Covering a Greasy, Basic Patch on a Chemoreceptor Zinc-Binding Domain

The surface to be covered here is a patch made mostly of helices, greasy in the middle and rich in positive charge around it. It belongs to the chemoreceptor zinc-binding domain-containing protein from Noviherbaspirillum, whose sequence may be one domain of the whole protein. Structures and effects on binding alike are computed here, not measured in any experiment.

Target sequence: MPGIAIRIVGMAYIRRRACYDDLLAARQIYSTCIIAAPSRRRSARSHIEGNMNLEEALAKEGEIRPKLLAAITGKYQLDAKGVARVDACALGNWLHGEAESKFPLVKSYTPCVEAHDAFHAELEKVVRQINLGEYEQAQAMLGNGTPCTKAFVAMVAATRQFKKDARL

The greasy part of the target's patch includes Leu58, Ala59, Phe119, Phe152, Val153, Ala154, Val156 and Ala157. The positive charge comes from Arg65, Lys150, Arg160, Lys163 and Lys164, while Glu55 is a lone acid and Asn144 and Gly145 sit in a loop. The binder is a minibinder of 64 residues with three helices.

Starting binder sequence: EPPAVRALREIIRYLREREPDSADQLERFLQQFLEDGPLSEEQIREMYAIVQILRNFFLGPGQQ

The predicted pose of the binder on its target:
Amino acid sequence: MPGIAIRIVGMAYIRRRACYDDLLAARQIYSTCIIAAPSRRRSARSHIEGNMNLEEALAKEGEIRPKLLAAITGKYQLDAKGVARVDACALGNWLHGEAESKFPLVKSYTPCVEAHDAFHAELEKVVRQINLGEYEQAQAMLGNGTPCTKAFVAMVAATRQFKKDARL
Amino acid sequence: EPPAVRALREIIRYLREREPDSADQLERFLQQFLEDGPLSEEQIREMYAIVQILRNFFLGPGQQ
Repeated sequence: MPGIAIRIVGMAYIRRRACYDDLLAARQIYSTCIIAAPSRRRSARSHIEGNMNLEEALAKEGEIRPKLLAAITGKYQLDAKGVARVDACALGNWLHGEAESKFPLVKSYTPCVEAHDAFHAELEKVVRQINLGEYEQAQAMLGNGTPCTKAFVAMVAATRQFKKDARL
Repeated sequence: EPPAVRALREIIRYLREREPDSADQLERFLQQFLEDGPLSEEQIREMYAIVQILRNFFLGPGQQ
């Protein structure tokens, strides 16, 4: 541990000279030292739920695949009913809540919900195979050209179309 | 051609032999963007986000 700290200090000094642009970038971020005072605005902005970041929510949906692969490798159980829930993830919570009340007449809303919920249904099937100890089958179900990966792409495309149509 | 468009075409090419239905779907999606004329900065940023989502899902290591 100590040897790493010493090396970092020496390397940091030399790298700081070469990283003048990093100092400018840090200065732009730290000119938000004025931001130490703007906590008032941050509070109001953190409570605005209407500004859902759909790309971030989609990214979170995609993070499940490596977690399922890890469960296959580690041979541990997962909650199949939990994975099947269409309203526990960020995207599903928004789609089945606020989006339903605000955008039910947007033509692409229902296809978006259906594509999202179909992805969770495919994930449930994979988890049930994992829980049965069918690890080769579960891994095959996560492979390319499967219902799972096709449902993921369909959900991405449908969510982007809905974002466009809803003017989000 | 913007780098975001080139990156999306690379993902489509990767999926073409592995998941052709998905490659077709993404091709249609790309063409709709291009038919609306020059992409805005916001559209390019959104396309990069989609590229990263797809890369992480299909090419991302579980823990890299």

In the starting model, binder Phe57, near the end of helix 3, lies against target Gly62, Arg65, Phe119, Thr149 and Phe152. Ile50 and Ile53 continue the greasy contact along that helix. Helix 2 adds Ser22, Gln25, Leu26, Phe29 and Phe33, and acids at 19, 36 and 46 face the target's lysines and arginines. Each candidate below alters the parent sequence, meaning the best design so far, which at first is the starting binder.

1. Would p.Leu54Asn tighten or loosen the grip on the target? It is predicted to loosen it, by a large margin, so the parent sequence stays. Leu54, in helix 3, has only slight contact with target Phe152 and Val153, and Asn54 has no lasting contact at all. A polar side chain probably suits this greasy neighborhood poorly. The modelled pose also differs, however, and the small contact lost doesn't by itself explain so large a drop.

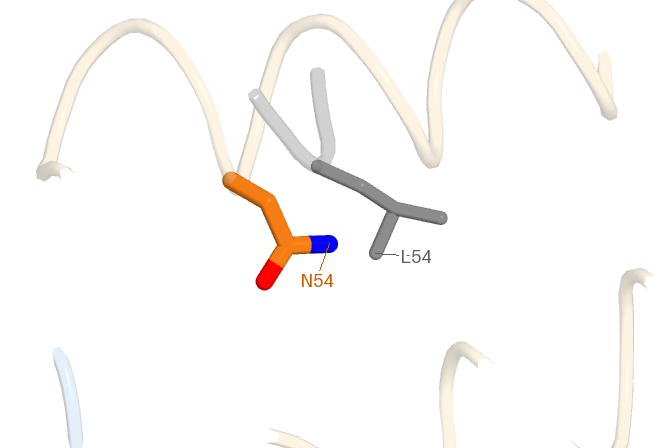
Close-up of p.Leu54Asn, with the old binder laid onto the new pose, the old side chain gray and the new one orange; no target residue (blue in these views) is close enough to be drawn. Each close-up shows one of several predicted models, with close polar atoms joined by dashes; a bond that most other predictions lack is treated as absent in the text.

2. Would you be so kind as to say whether the p.Gln25Asp variant binds the target more tightly or more loosely than the parent sequence? More loosely, the prediction says, and plainly so; the change is dropped. In helix 2, Gln25 rests against target Ala154 and Ala157. Asp25 does no more than graze Val153. The likely reason is that a shorter, charged side chain covers a greasy surface less well.

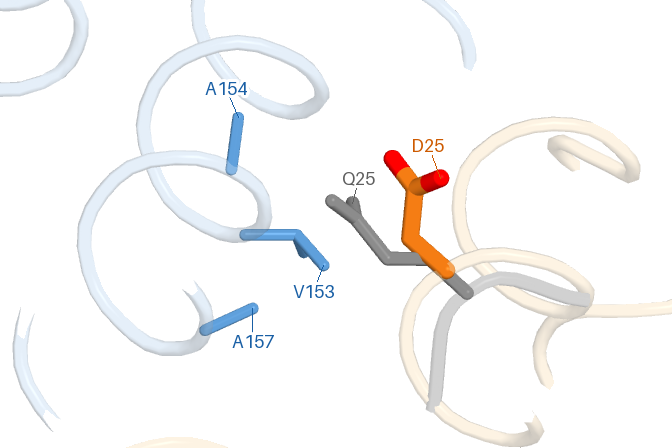
Close-up of p.Gln25Asp with target residues Val153, Ala154 and Ala157.

3. Does p.Asp36Glu sacrifice binding strength? No, predicted strength is about preserved, but with no gain the parent sequence is kept. Asp36, in the loop after helix 2, forms a salt bridge with target Lys164, and Glu36 forms the same one. Elsewhere, Gln25 loses its contact with Ala157. The charge seems to matter more here than the length of the side chain.

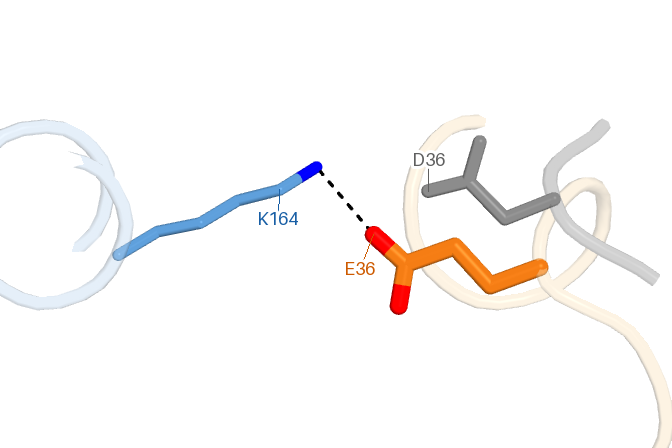
Close-up of p.Asp36Glu with target residue Lys164.

4. Suppose p.Leu26Phe/p.Phe57Asn were present. Would this binder become a poorer binder of the target? Yes, a much poorer one by prediction, and the parent sequence stands. In helix 2, Phe26 keeps Leu26's contact with target Val153 and adds Val156 and Ala157. At the end of helix 3, Asn57 still touches Gly62 and Phe152 and keeps the backbone hydrogen bond to Arg65, but it loses the packing against Arg65, Phe119 and Thr149. New contacts from Leu54 to Val156 and from Phe58 to Phe152 don't make up for it. The smaller, polar Asn57 is a plausible culprit, though the pair can't be separated here.

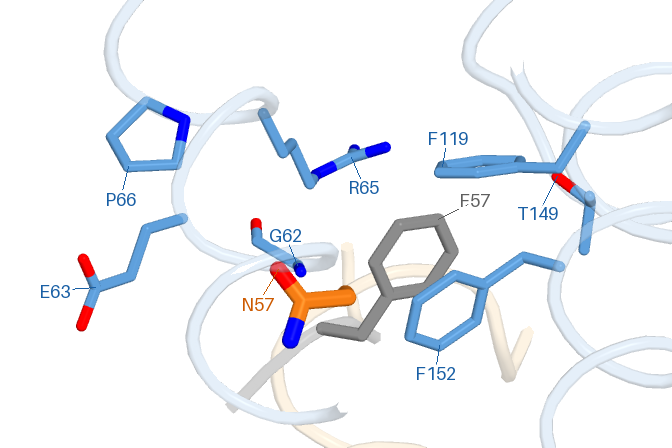
Close-up of p.Phe57Asn with target residues including Gly62, Arg65, Phe119, Thr149 and Phe152.

5. Is binding to the target worse or better with p.Asp21Val/p.Phe57Val? Much worse, according to the prediction, so neither change is carried forward. Asp21, early in helix 2, lies near target Lys150 with little contact, while Phe57 fills the space among Gly62, Arg65, Phe119, Thr149 and Phe152. The variant's placement on the target is too uncertain to read new contacts from. Valine is greasy but much smaller than Phe, which may leave that space underfilled; the share of each change is unknown.

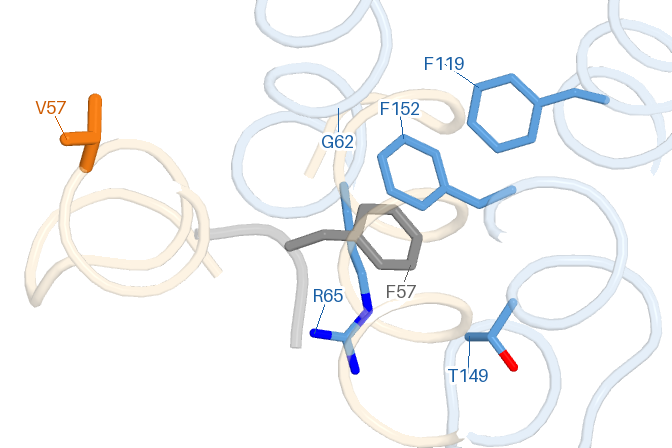
Close-up of p.Phe57Val, laid onto the earlier design's pose, with target residues Gly62, Arg65, Phe119, Thr149 and Phe152.

6. Would p.Phe33Gln/p.Phe57Glu tighten or loosen the grip? Loosen it greatly, in the model's estimate, and the parent sequence remains. In helix 2, Phe33 gives up its packing on target Arg160, and Gln33 hydrogen-bonds to Gln161 instead. Glu57 gains a salt bridge with Arg65 and still meets Phe152, but Phe57's contacts with Gly62, Phe119 and Thr149 are gone. Asp21 now meets Lys150, Phe29 meets Ala157, and the backbone of Gln32 hydrogen-bonds to Lys164. The new polar contacts apparently don't repay the lost aromatic packing, whichever position costs more.

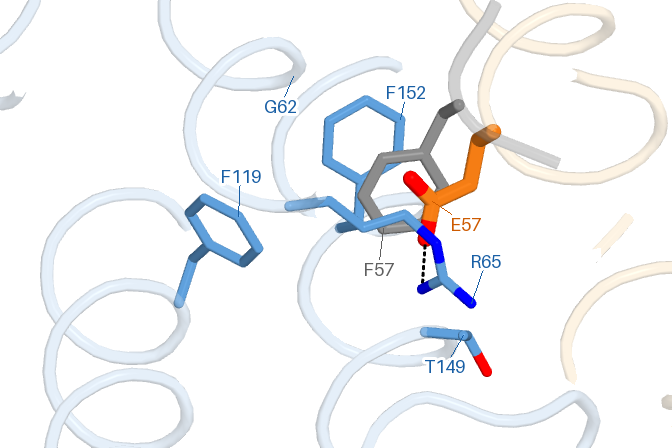
Close-up of p.Phe57Glu with target residues Gly62, Arg65, Phe119, Thr149 and Phe152.

7. Compared with the parent sequence, does the p.Tyr14Asn variant bind the target more tightly or more loosely? Far more loosely, it is predicted, and the change is not kept. Tyr14, in helix 1, has a light contact with target Asn144, and Asn14 has none that lasts. The binder's pose shifts as well. Losing a large aromatic side chain may disturb the binder itself, but the contacts alone don't explain the size of the effect.

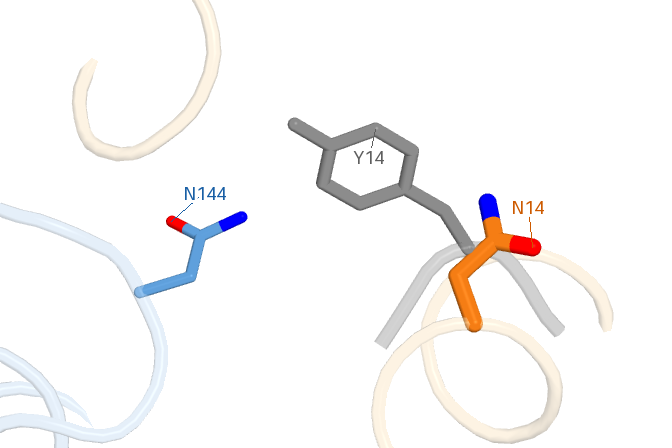
Close-up of p.Tyr14Asn with target residue Asn144.

8. Does p.Ile50Thr/p.Phe57Tyr sacrifice binding strength? Yes, some predicted strength is plainly sacrificed, and the parent sequence stays in place. Midway along helix 3, Ile50 packs against target Val156 and Arg160; Thr50 has a hydrogen bond to Arg160 instead. Tyr57 keeps all of Phe57's contacts. Glu46 newly meets Lys163 and Leu54 meets Val156, while Ile53 lets go of Glu55. Replacing greasy contact with a polar one at 50 may hurt, but Tyr57 could share the blame.

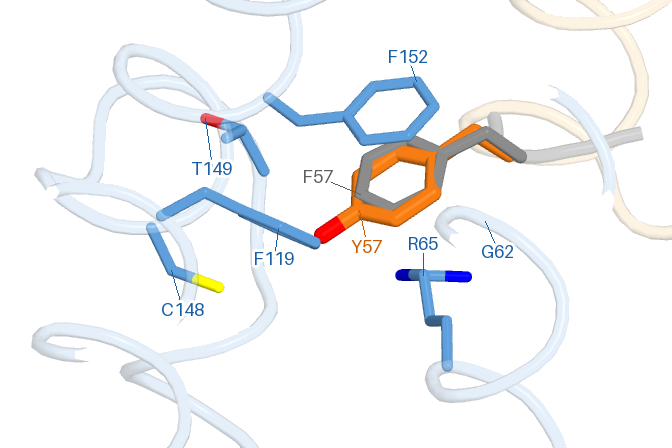
Close-up of p.Phe57Tyr with target residues including Gly62, Arg65, Phe119, Thr149 and Phe152.

9. Suppose p.Gln25Arg/p.Phe57Asn were present. Would the binder be a poorer one? Yes, far poorer as predicted, and the parent sequence goes on unchanged. Before the changes, Gln25 covers target Ala154 and Ala157, and Phe57 covers Gly62, Arg65, Phe119, Thr149 and Phe152. The variant has no reliable modelled placement, so its own contacts can't be described. Arg25 brings positive charge to an already basic surface, and Asn57 is small and polar; either could contribute.

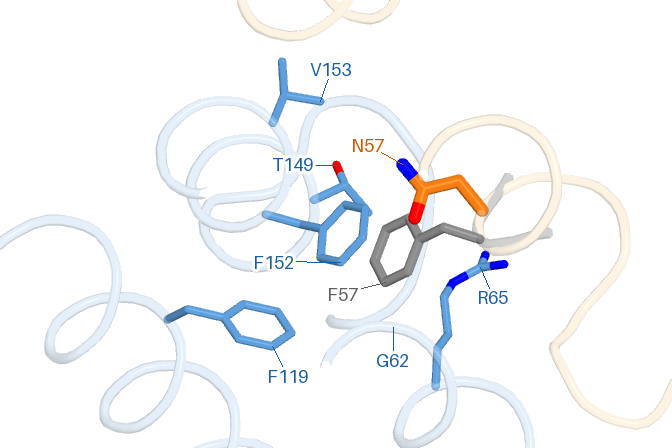
Close-up of p.Phe57Asn, laid onto the earlier design's pose, with target residues including Gly62, Arg65, Phe119, Thr149 and Phe152.

10. Is binding to the target worse or better with p.Phe57Tyr alone? Worse, plainly though not drastically, in the prediction; Phe57 is retained. Tyr57 still lies against target Gly62, Arg65, Thr149 and Phe152, and the backbone hydrogen bond to Arg65 survives. The contact with Phe119 is lost. The ring is kept, so the added polar hydroxyl is the likely cause. With this change isolated, at least part of the loss seen for p.Ile50Thr/p.Phe57Tyr may belong to position 57.

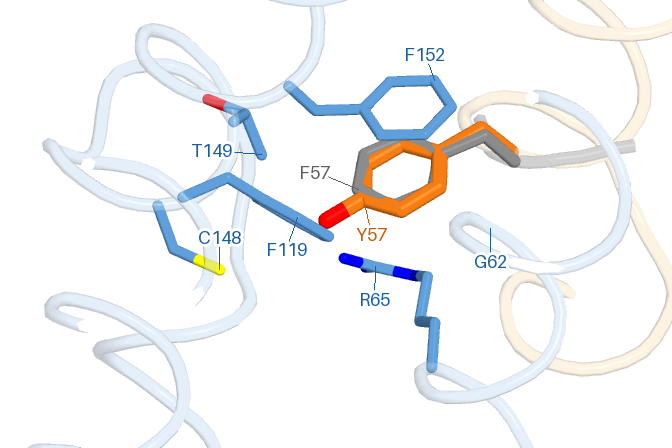
Close-up of p.Phe57Tyr with target residues including Gly62, Arg65, Phe119, Thr149 and Phe152.

11. Would p.Glu19Asp tighten or loosen the grip on the target? Tighten it, by a plain margin in the prediction, and Asp19 enters the parent sequence. In the loop between helices 1 and 2, the side chain of Glu19 hydrogen-bonds to target Thr149 and to the backbone of Gly145 and Lys150. Asp19 gives up those bonds and the contact with Thr149, but it still touches Gly145 and Lys150 and forms a salt bridge with Lys150. That charge pairing may be what helps, though the contacts don't settle it.

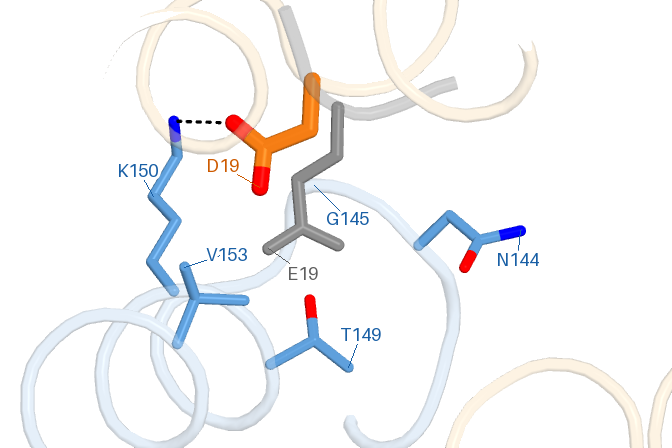
Close-up of p.Glu19Asp with target residues Asn144, Gly145, Thr149, Lys150 and Val153.

12. How does the p.Phe57Met/p.Gly62Ala variant bind beside the new parent sequence, more tightly or more loosely? Much more loosely, by prediction, and both changes are left out. Met57 keeps the backbone hydrogen bond to target Arg65 and touches Arg65, Thr149 and Phe152, but not the target's own Gly62. The binder's Gly62, in its tail, has no lasting contact, and Ala62 only brushes Arg65, Leu69 and Gln139. Glu46 loses its salt bridges with Arg160 and Lys163, and Arg18 leaves Asn144. Gains by Phe29 on Val156, Gln32 on Arg160 and Asp36, now in a salt bridge with Arg160, don't compensate. Met is greasy but not aromatic, which may matter at 57; the pair leaves this unproven.

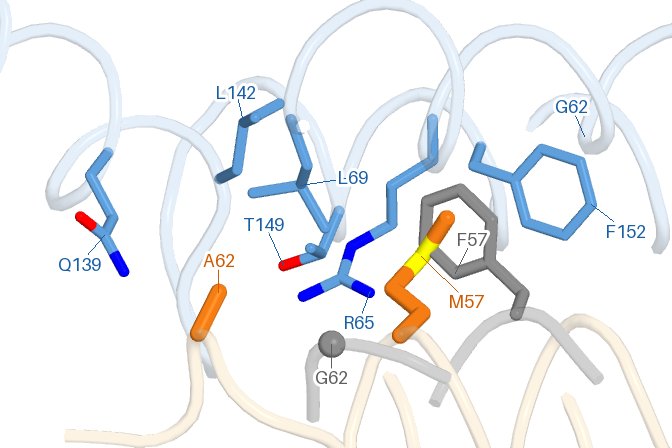
Close-up of p.Phe57Met/p.Gly62Ala with target residues including Gly62, Arg65, Leu69, Gln139, Thr149 and Phe152.

13. Does p.Ile50Ala/p.Phe57Ser sacrifice binding strength? Yes, a great deal of it is predicted to go, and the parent sequence holds. Beforehand, Ile50 meets target Val156, and Phe57 meets Gly62, Arg65, Thr149 and Phe152. The modelled placement of the variant is too unsure to give new contacts. Both replacements are much smaller, so lost greasy coverage is a fair inference, without saying which matters more.

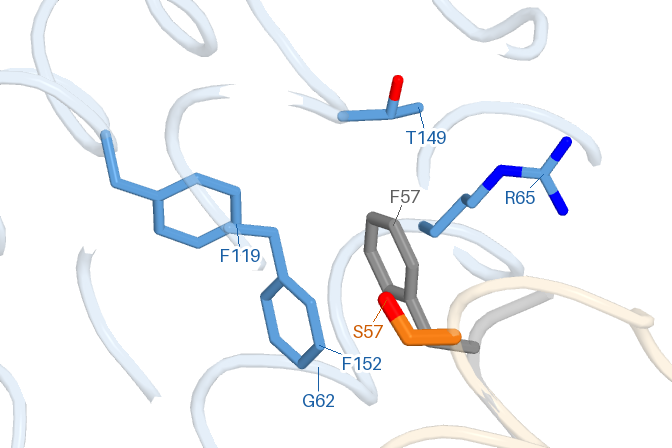
Close-up of p.Phe57Ser, laid onto the earlier design's pose, with target residues Gly62, Arg65, Phe119, Thr149 and Phe152.

14. Suppose p.Gln32Asp/p.Phe58His were present. Would this make a poorer binder? No, a plainly better one is predicted, and both changes join the parent sequence. Late in helix 2, Gln32 hydrogen-bonds to target Gln161, whereas Asp32 forms a salt bridge with Lys164. Just past helix 3, Phe58 sits on Thr149 and Val153, whereas His58 hydrogen-bonds to Arg65 and rests against it. Leu59 now reaches Thr149 and Phe152, though Arg18 loses Asn144 and Phe57 its backbone hydrogen bond. An acid beside a lysine is a natural match, but the credit can't be divided between the two changes.

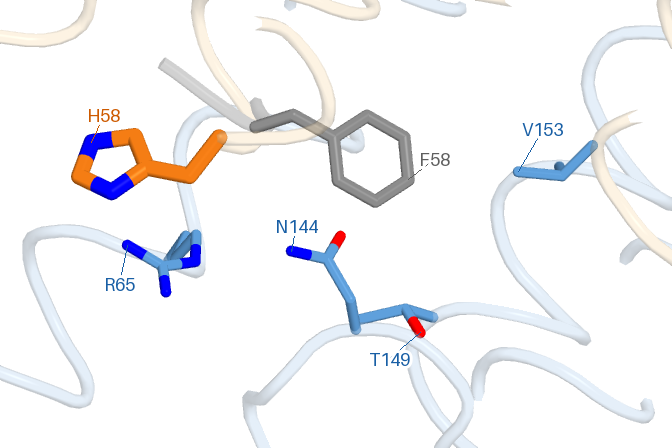
Close-up of p.Phe58His with target residues Arg65, Asn144, Thr149 and Val153.

15. Is binding to the target worse or better with p.Asp21Trp? Neither; it is predicted to be about the same, so Asp21 stays. Asp21 has a salt bridge with target Lys150, and Trp21 lies against that same lysine. Around it, Asp19 exchanges its salt bridge with Lys150 for a hydrogen bond to the backbone of Gly145, Tyr14 loses a hydrogen bond to Asn144, and Gln25 loses Ala154. Leu15 gains Asn144 and Ile50 gains Glu55. Gains and losses seem to balance.

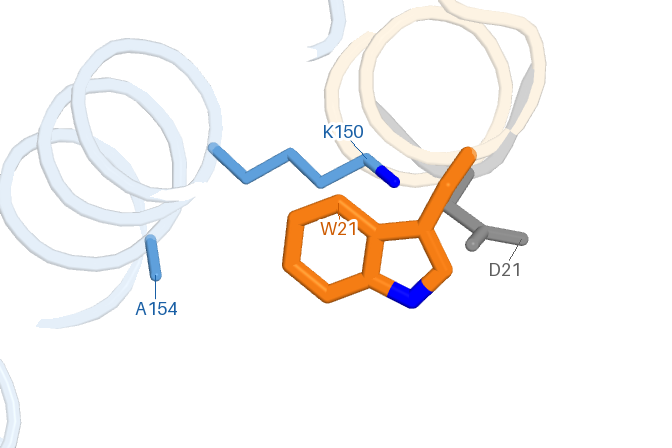
Close-up of p.Asp21Trp with target residues Lys150 and Ala154.

16. Would p.Ser22Leu tighten or loosen the grip? Loosen it severely, the prediction suggests, and Ser22 is kept. In helix 2, both Ser22 and Leu22 touch target Val153. With Leu22, however, Asp21 loses its salt bridge with Lys150 and Leu59 loses Phe152, while Asp32 gains a salt bridge with Arg160. The larger side chain may be too bulky for this spot, though the listed contacts don't fully account for such a large effect.

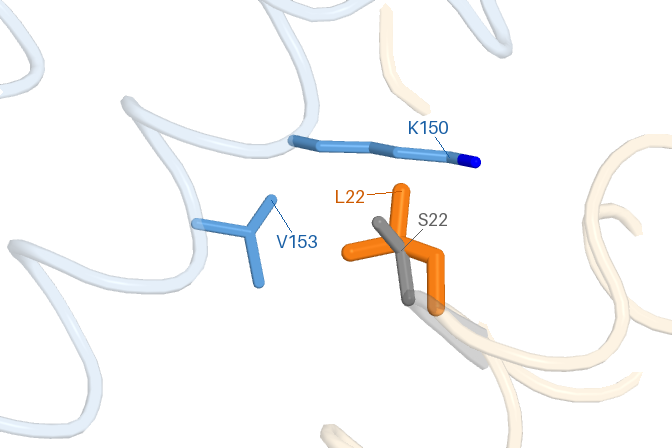
Close-up of p.Ser22Leu with target residues Lys150 and Val153.

17. Does the p.Glu35Lys variant bind the target more tightly or more loosely than the parent sequence? Neither; predicted binding is about equal, and Glu35 remains. Near the end of helix 2, Glu35 makes only faint contact with target Lys164. Lys35 places one positive charge near another, which should be unfavorable, yet little changes. The position is probably too marginal for its charge to count for much.

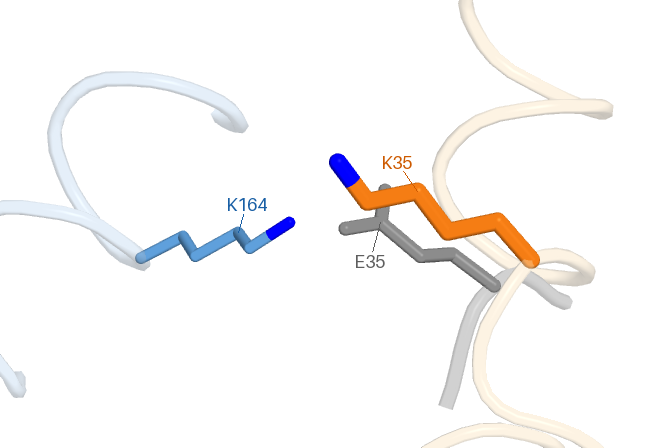
Close-up of p.Glu35Lys with target residue Lys164.

18. Does p.His58Trp sacrifice binding strength? Yes, a plain loss is predicted, and His58 is retained. His58 hydrogen-bonds to target Arg65 and rests against it. Trp58 keeps the packing on Arg65 and adds Asn144 and Val153, and Arg18 regains Asn144, but the hydrogen bond goes and Leu59 loses Thr149 and Phe152. More aromatic surface at 58 apparently doesn't repay those losses.

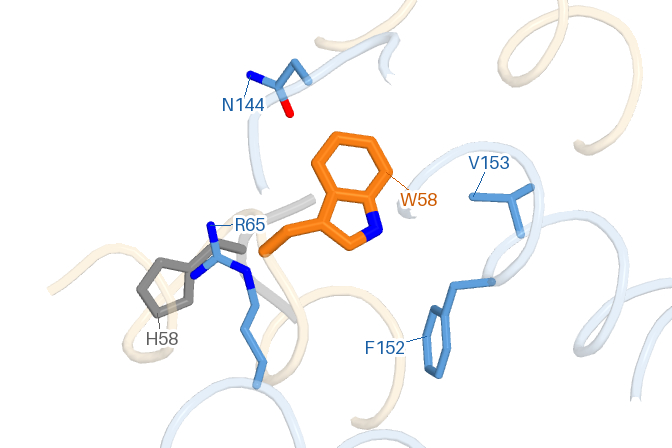
Close-up of p.His58Trp with target residues Arg65, Asn144, Phe152 and Val153.

The best design is therefore the parent sequence carrying p.Glu19Asp, p.Gln32Asp and p.Phe58His, and it is predicted to bind far better than the starting binder.

Final binder sequence: EPPAVRALREIIRYLRERDPDSADQLERFLQDFLEDGPLSEEQIREMYAIVQILRNFHLGPGQQ

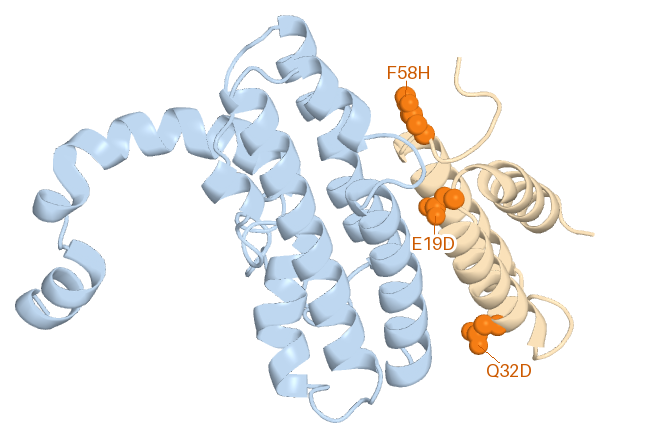
The whole final complex, with the target pale blue, the binder pale orange, and the side chains that differ from the start shown as orange spheres.

What does this target want from a binder? The predictions favor a greasy, aromatic anchor at 57, against target Gly62, Arg65, Phe119, Thr149 and Phe152. Phe is the best residue tried there: Tyr alone is worse, and Asn, Val, Glu, Met and Ser all appear in much weaker variants, though always beside another change. Ile50 and Phe33 also look worth keeping, with more doubt, since their replacements were never tested alone. Leu54 and Tyr14 matter more than their slight contacts suggest.

Around the anchor, the predictions favor acids facing the target's lysines: Asp19 toward Lys150, and Asp32 and an acid at 36 toward Lys164. Asp32 arrived together with His58, so its own share is unknown. At 58, His suits Arg65 better than Trp does. At 21, Asp and Trp serve about equally, and 35 tolerates either charge.

What should be avoided is an acid at 25, where Gln covers target alanines, and a bulky Leu at 22, where Ser fits. A polar contact gained at the cost of greasy packing at the center looks like a poor trade.